# Editing a minibinder against transcription factor FapR

The target is the bacterial transcription factor FapR.

Target sequence: MSGKIVKKTERHRLLLEAIQKNPFITDEELAEILQVSIPTIRLDRLELSIPEVRKRTREMASHFFGVSQSLGAQEIVGEIIEIEPGKRGLSLLETDQSMCLQKCNIIRGHIIFAQANSLANAIVDVQVALTGKTEFTFLRTVRAGEKLIAKAQVLEKKGHRFFIEVVVRSKEEIVAKGIFVIHGMTLEMANYLKLLKDEE

Starting minibinder: HSSIDKEIFFLIEVLEFLRELAEDASEEITEKLERIFEMLKEVEESNDEEEREEILEKVKEELKEVAEELFEEAEEEQ

The two are predicted to dock like this:
Amino acid sequence: MSGKIVKKTERHRLLLEAIQKNPFITDEELAEILQVSIPTIRLDRLELSIPEVRKRTREMASHFFGVSQSLGAQEIVGEIIEIEPGKRGLSLLETDQSMCLQKCNIIRGHIIFAQANSLANAIVDVQVALTGKTEFTFLRTVRAGEKLIAKAQVLEKKGHRFFIEVVVRSKEEIVAKGIFVIHGMTLEMANYLKLLKDEE
Amino acid sequence: HSSIDKEIFFLIEVLEFLRELAEDASEEITEKLERIFEMLKEVEESNDEEEREEILEKVKEELKEVAEELFEEAEEEQ
């Protein structure tokens, strides 16, 4: 892509690619990336039948790619946006002051870890998932008000183990990432091992 | 085919899960799991149905003990 002049068809392709890469990208961010005015972005979205970011978020939440087989919604830190069991998942965490360290405006690290870890557990395609070994790196601090997008991807399955990469971003900047080894089992196996709760 | 063969297949899956879960745990637990796996091989290779059932019951007992050790089942605490 050269220069400041990009054909409309090429701009539309780049816009679609950017939204696919970051579904929560705003018109302001798109205008900056594509080096065009915000009104141009809005017109492009209309021509492509792409809704504004708030509506895209709502529509993604109502589009059922799948549900977690291992976790209920109350066990997930954040909100599942998209999940393909056994393969990948995407979640959103909107941060606020209640998640900060008591003495400063920095989100507690275990909150970010919990978003990533719960997503990793949520994407396995069995009914019970246990977190085993993990390597997780915090790459920068996060302040209240930042919106965190976690993307989880199953890299490999070996027997009953899922090796899952999770990358957490604020806008386009990676704030944390890690590898989670998740041990998955069926309800039958969990029952045999006496791990299930009794009804009620 | 038989109910015992289906049970053996299931127990192999449980054993493999426990092996994977315990990989970084105690070498003692890993050795116990390997011994149980060898007993399951004996069941698969035996043509004597009484022998198969006897060994399988011992496998179940030992597997239960290892699982309890891994998951810390205690009367009061668990």

All structures and binding effects described here were computed, not measured.

## Trial 1: E13L, E20K and F71W

The binder edits E13L, E20K and F71W were predicted to destabilize the complex severely relative to the starting design, the initial reference. In that design, E13 and E20 in helix 1 hydrogen-bonded to target H160, while F71 in helix 3 lay against target L193 and L195. The variant could not be placed reliably. Leucine removed a polar group, lysine reversed a charge near target R161, and tryptophan added bulk; any of these could have contributed.

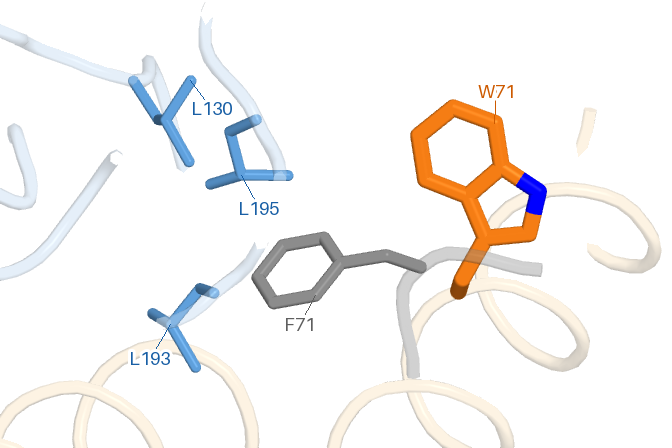
F71W overlaid on the earlier pose near target L130, L193 and L195, with the old side chain gray, the new one orange and target residues blue. Only one of the repeated predictions is pictured each time, with dashes for its possible hydrogen bonds; only those that persist from model to model count as bonds in the text.

## Trial 2: E16A, F17Y and F71S

With E16A, F17Y and F71S, predicted binding was greatly reduced. Binder E16 had only grazed target H160, but F17, also in helix 1, had covered target H160, H183, G184, M185, M189 and L193. No trustworthy pose emerged. Both phenylalanines became more polar, and serine also gave up most of the nonpolar surface at position 71, a possible cost beside the target's leucines.

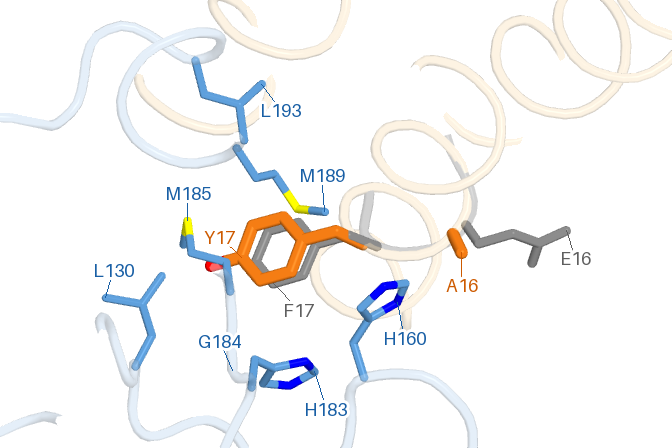
F17Y and E16A overlaid on the earlier pose near target H160, H183, M185 and M189.

## Trial 3: F17Y, E20T and F71Y

The combination of F17Y, E20T and F71Y ranked far worse than the reference. Binder E20 had reached the backbone of target H160 and rested against G159 and R161, a span that the shorter, uncharged threonine might not cover. Each tyrosine also brought a hydroxyl toward partly or wholly nonpolar surroundings. With the binding mode uncertain, these explanations could not be separated.

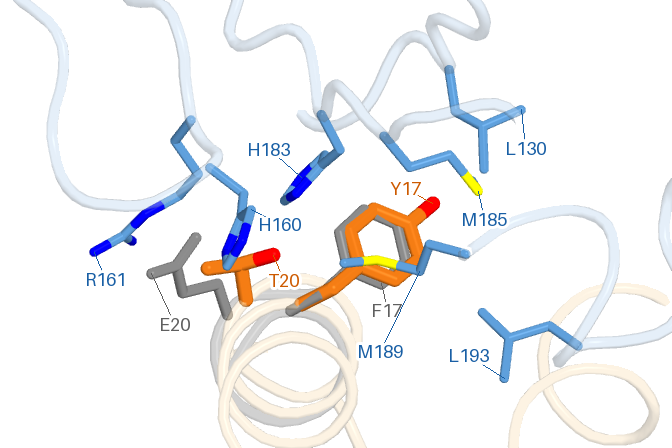
F17Y and E20T overlaid on the earlier pose near target H160, R161 and H183.

## Trial 4: L18H, K60R and F71E

L18H, K60R and F71E together were predicted to impair binding severely. Binder L18 in helix 1 had shared target L193 with F71, whereas K60 in helix 3 had only brushed target Y192. The new contacts could not be established, but placing histidine and charged glutamate beside a leucine patch plausibly cost more than exchanging one basic residue for another.

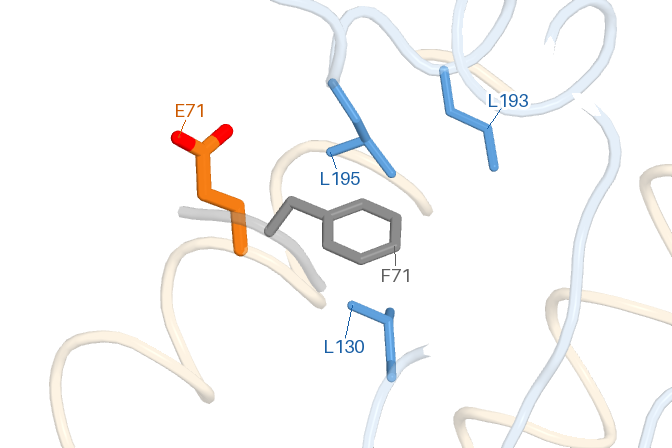
F71E overlaid on the earlier pose near target L130, L193 and L195.

## Trial 5: F10M, E13D and D24Y

The modelled interface deteriorated with F10M, E13D and D24Y. In helix 1, binder M10 kept the phenylalanine's contacts with target E188, M189 and Y192, and D13 made a backbone hydrogen bond with target H160. In the following loop, Y24 lost the aspartate's salt bridge to target K133 and found no lasting partner, a plausible source of the decline. Target Y192 also lost contact with binder V14, although it gained a hydrogen bond from binder E7.

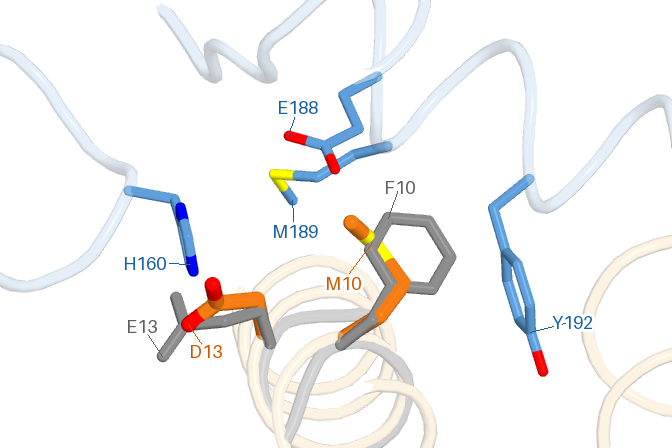
F10M and E13D near target H160, E188, M189 and Y192, with the old binder overlaid on the new pose.

## Trial 6: L18F and F71Q

L18F with F71Q ranked far worse. Both original binder residues had touched target L193, and the variant had no dependable pose. A larger ring at position 18 may have crowded the site, or the glutamine amide may have been a poor substitute for a hydrophobic ring.

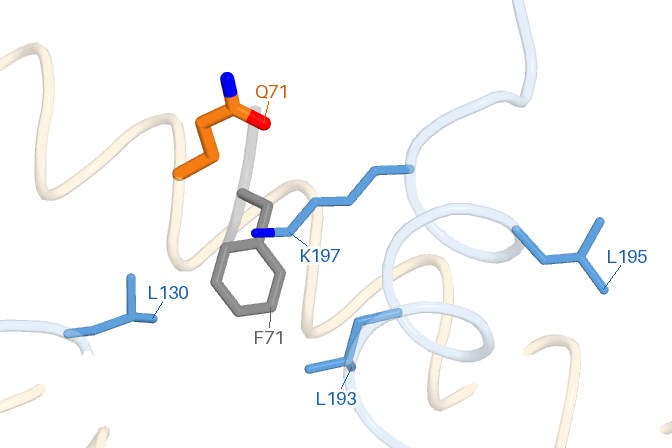
F71Q with target L130, L193, L195 and K197.

## Trial 7: E13D, L63A and F71L

Predicted binding was reduced by E13D, L63A and F71L. Binder D13 kept the hydrogen bond to target H160 and touched M189. In helix 3, A63 lost the leucine's marginal contact with target Y192, and L71 reached target L195 but no longer L193. Binder E20 gained a hydrogen bond to target H160, while F17 left target G184. The smaller helix 3 side chains may have covered the target less well, although the complex kept a defined pose.

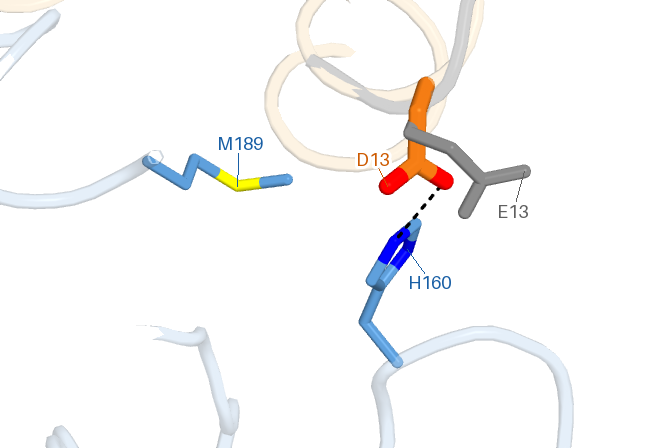
E13D with target H160 and M189.

## Trial 8: E13D and K64Q

E13D paired with K64Q was predicted to stabilize the complex, and this variant became the reference. Binder K64 in helix 3 had held a positive charge close to target K194. Neutral Q64 removed that pairing, lay against target Y192 and hydrogen-bonded to its backbone. D13 again bonded to target H160 and touched M189.

The gain came even though binder F17 lost target G184 and F71 lost target L193. Replacing repulsion with a hydrogen bond was the likeliest explanation, since E13D had also appeared in variants that ranked worse, but neither edit was tested alone.

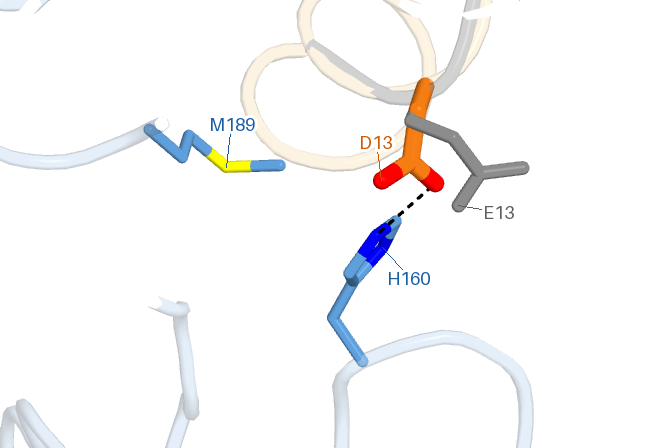
E13D beside target H160 and M189.

## Trial 9: I8N, L11A and A74M

Predicted binding improved with I8N, L11A and A74M, and all were carried into the new reference. Binder positions 8 and 74 had no persistent target contact before or after. In helix 1, A11 only skimmed target Y192, which the leucine had pressed against.

Other contacts shifted: binder V14 gained target L193, K60 gained Y192, and Q64 gained K194. Meanwhile binder D13 lost target M189, F17 lost L193, and Q64 lost its close packing with Y192. The smaller alanine may have let the helices settle differently, but the contacts did not clearly explain the gain.

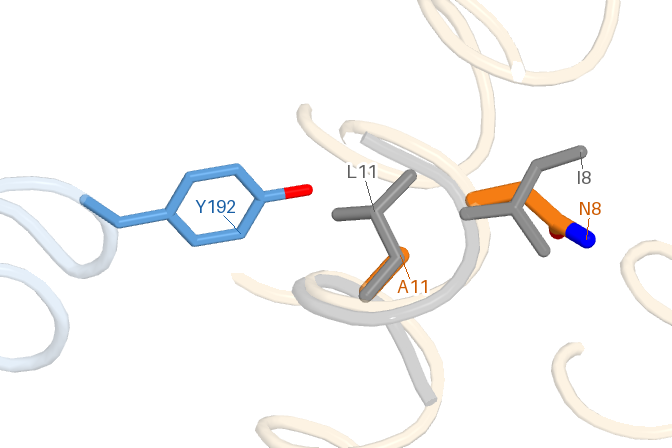
L11A and I8N with target Y192.

## Trial 10: V14F and F71R

V14F and F71R were predicted to destabilize the complex greatly. Binder V14 in helix 1 had fitted against target M189, Y192 and L193; the larger F14 lost L193. R71 exchanged the phenylalanine's contacts with target L130 and L195 for a hydrogen bond to the L193 backbone.

Binder D13 regained target M189, but L18 lost target L193, Q64 lost K194, and the salt bridge between binder E20 and target R161 broke. The new hydrogen bond apparently could not offset such widespread disruption.

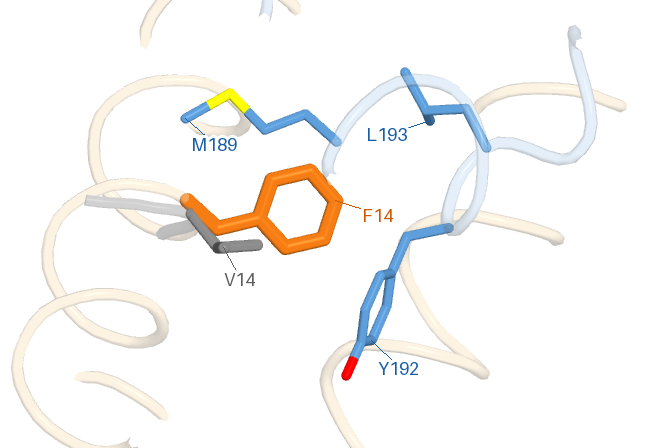
V14F near target M189, Y192 and L193, with the old binder overlaid on the new pose.

## Trial 11: F10M and L63M

The modelled interface improved with F10M and L63M, making this variant the reference. Binder M10 still met target E188, M189 and Y192, and M63, like the leucine before it, rested on Y192. Flexible methionines may have fitted around the tyrosine more closely, but the unchanged partners left the cause open. F10M had also been part of the unfavorable trial 5, so it did not guarantee a gain.

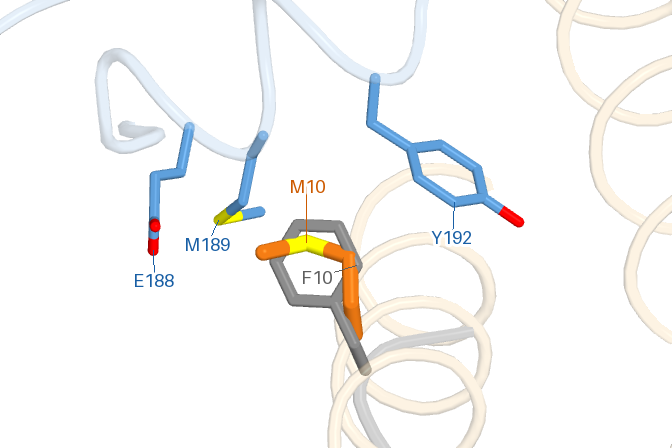
F10M with target E188, M189 and Y192.

## Trial 12: S3E and A67V

Predicted binding was essentially unchanged by S3E and A67V, so neither was kept. Binder position 3 stayed clear of the target. In helix 3, V67 retained the alanine's contact with target L193 and added L195, showing that an extra hydrophobic contact need not bring a predicted benefit.

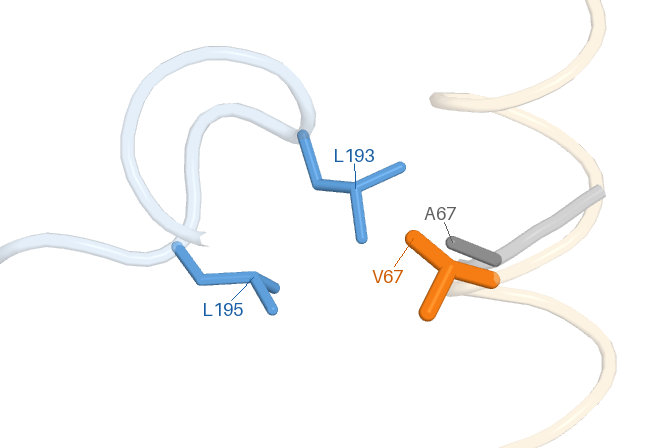
A67V with target L193 and L195.

## Trial 13: V14I and E16H

V14I with E16H ranked worse than the reference. Binder I14 kept target M189, Y192 and L193, but nearby M10 lost M189, and H16 made only glancing contact with target H160, which E16 had lain against. Together with trial 10, this suggested limited room at position 14, although the histidine could also have been responsible.

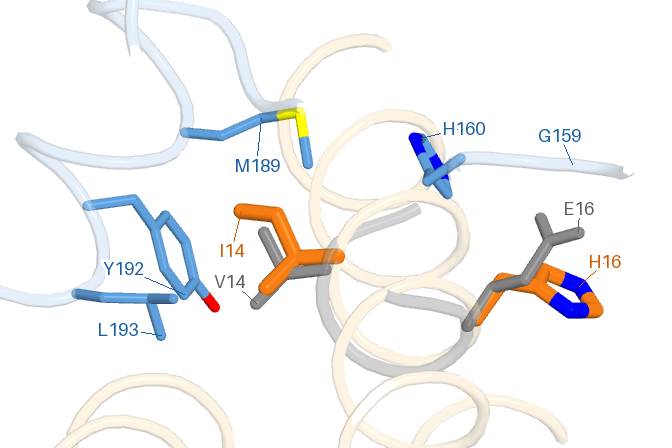
V14I and E16H with target H160, M189, Y192 and L193.

## Trial 14: A11G, F17M and E20V

A11G, F17M and E20V were predicted to impair binding severely, and the variant's placement was unresolved. Methionine removed the binder ring that had spanned target H160, H183, G184, M185 and M189. Valine could reproduce neither E20's hydrogen bond to the target H160 backbone nor its salt bridge to R161. Glycine, replacing an alanine at the fringe of target Y192, may also have weakened helix 1.

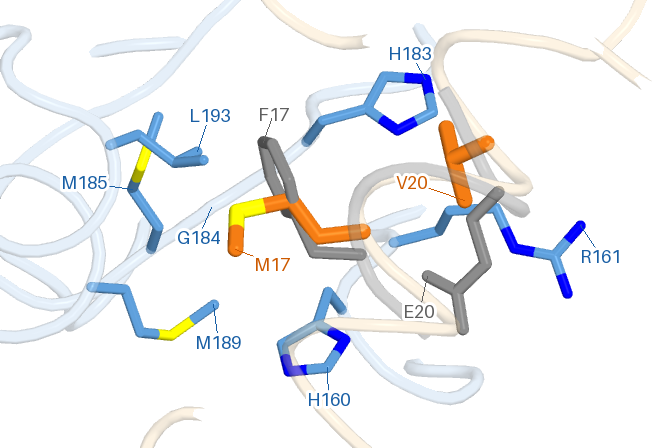
F17M and E20V overlaid on the earlier pose near target H160, R161, H183 and M185.

## Trial 15: D24Y, E34R and E72Q

With D24Y, E34R and E72Q, predicted binding was reduced. Binder positions 34 in helix 2 and 72 in helix 3 remained away from the target. Y24 touched and hydrogen-bonded to target K133, but the salt bridges to that lysine from both binder D24 and E23 disappeared. As in trial 5, the result suggested that K133 preferred an acidic partner.

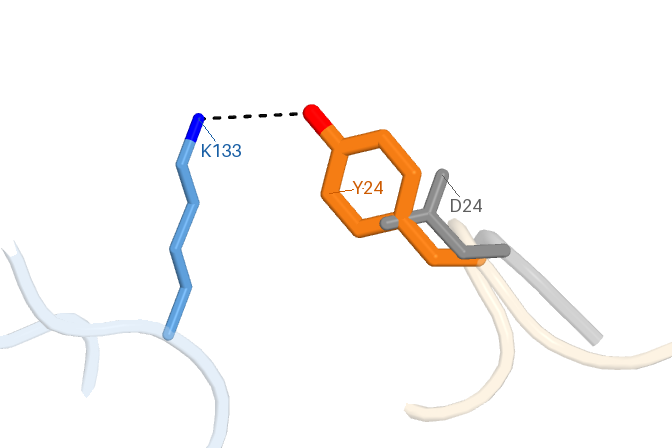
D24Y with target K133.

## Trial 16: E16Q and A67V

E16Q and A67V left predicted binding about the same, and the reference was retained. Binder Q16 preserved the contact with target H160, suggesting that length mattered more than charge there. V67 touched target L193, as alanine had, this time without reaching L195.

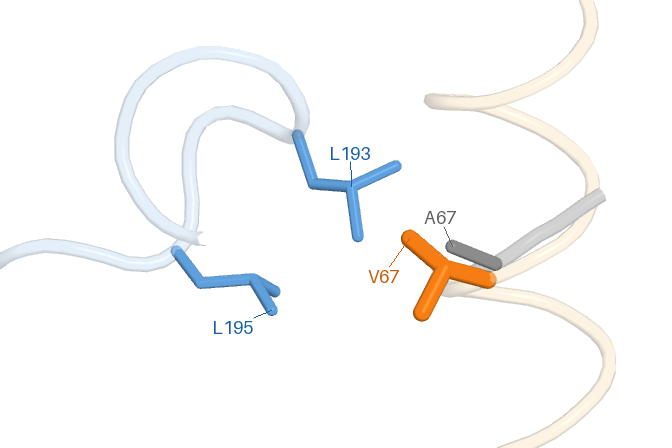
A67V beside target L193 and L195.

## Trial 17: L21I and D24A

The pair L21I and D24A ranked far worse. Binder L21, near the end of helix 1, had leaned on target H183, and D24 had paired with target K133. No credible pose remained. Alanine removed the charge, but the D24Y variants had done so with smaller penalties, so isoleucine's branching close to the backbone may have contributed too.

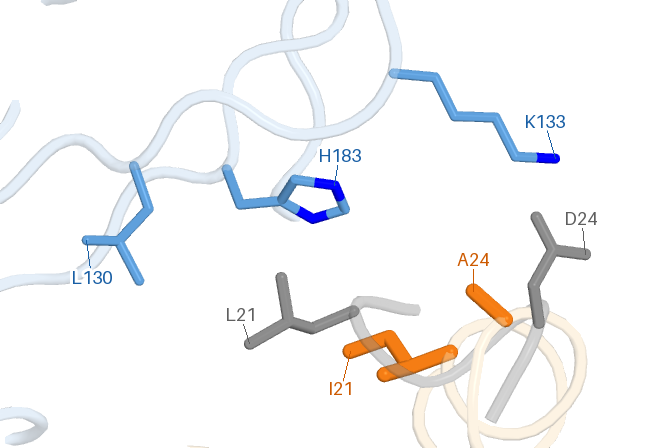
L21I and D24A overlaid on the earlier pose near target L130, K133 and H183.

## Trial 18: E7K, E16S and F17Y

The modelled interface deteriorated with E7K, E16S and F17Y. In helix 1, binder K7 lost the glutamate's faint contact with target Y192, and the short S16 hardly reached target H160. Y17 kept the phenylalanine's partners and added a hydrogen bond to the backbone of target H183. Tyrosine could therefore be accommodated in this background and may not alone explain trials 2 and 3, although no variant carrying it ranked better.

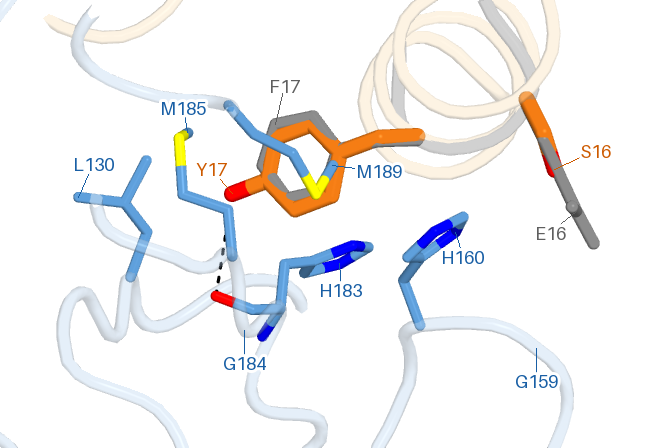
F17Y and E16S with target H160, H183, G184, M185 and M189.

## The resulting design

The best design came from trial 11 and carried I8N, F10M, L11A, E13D, L63M, K64Q and A74M. It ranked far better than the start, with a confidently predicted interface.

Final sequence: HSSIDKENFMAIDVLEFLRELAEDASEEITEKLERIFEMLKEVEESNDEEEREEILEKVKEEMQEVAEELFEEMEEEQ

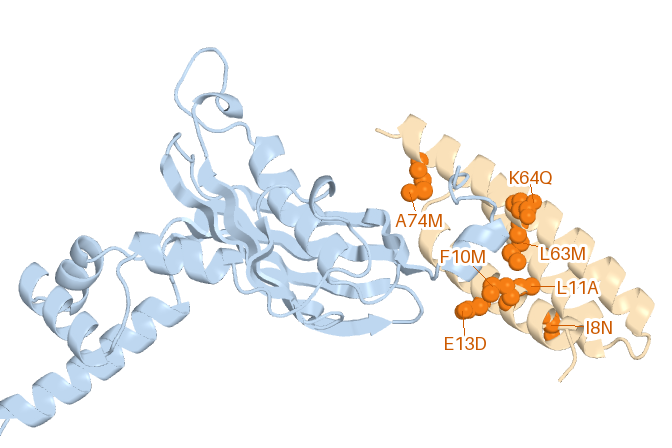
The final complex, with the target pale blue, the binder pale orange and the changed side chains as orange spheres.

## What FapR wants from a binder

The predictions favored a hydrophobic center on helix 1: binder F17 across target H160, H183 to M185 and M189, compact V14 against M189, Y192 and L193, and L18 and L21 against L193 and H183, respectively. Around target Y192, they favored binder methionines at 10 and 63 with a small alanine at 11. On helix 3, alanine or valine served at 67, and phenylalanine suited 71, beside target L130 and L195.

At the edges, they favored binder D13 and E20 hydrogen-bonding to target H160, a long glutamate or glutamine at 16, and acidic partners for the target's basic residues: E20 for R161, and E23 and D24 for K133. Neutral Q64 suited the backbone of target Y192, next to K194.

The predictions argued against a positive charge at binder position 64, extra bulk at 14, loss of the acids at 20 and 24, and replacement of F17 or F71, especially with a polar or charged residue at 71. Because every edit was tested alongside others, these preferences remain inferences.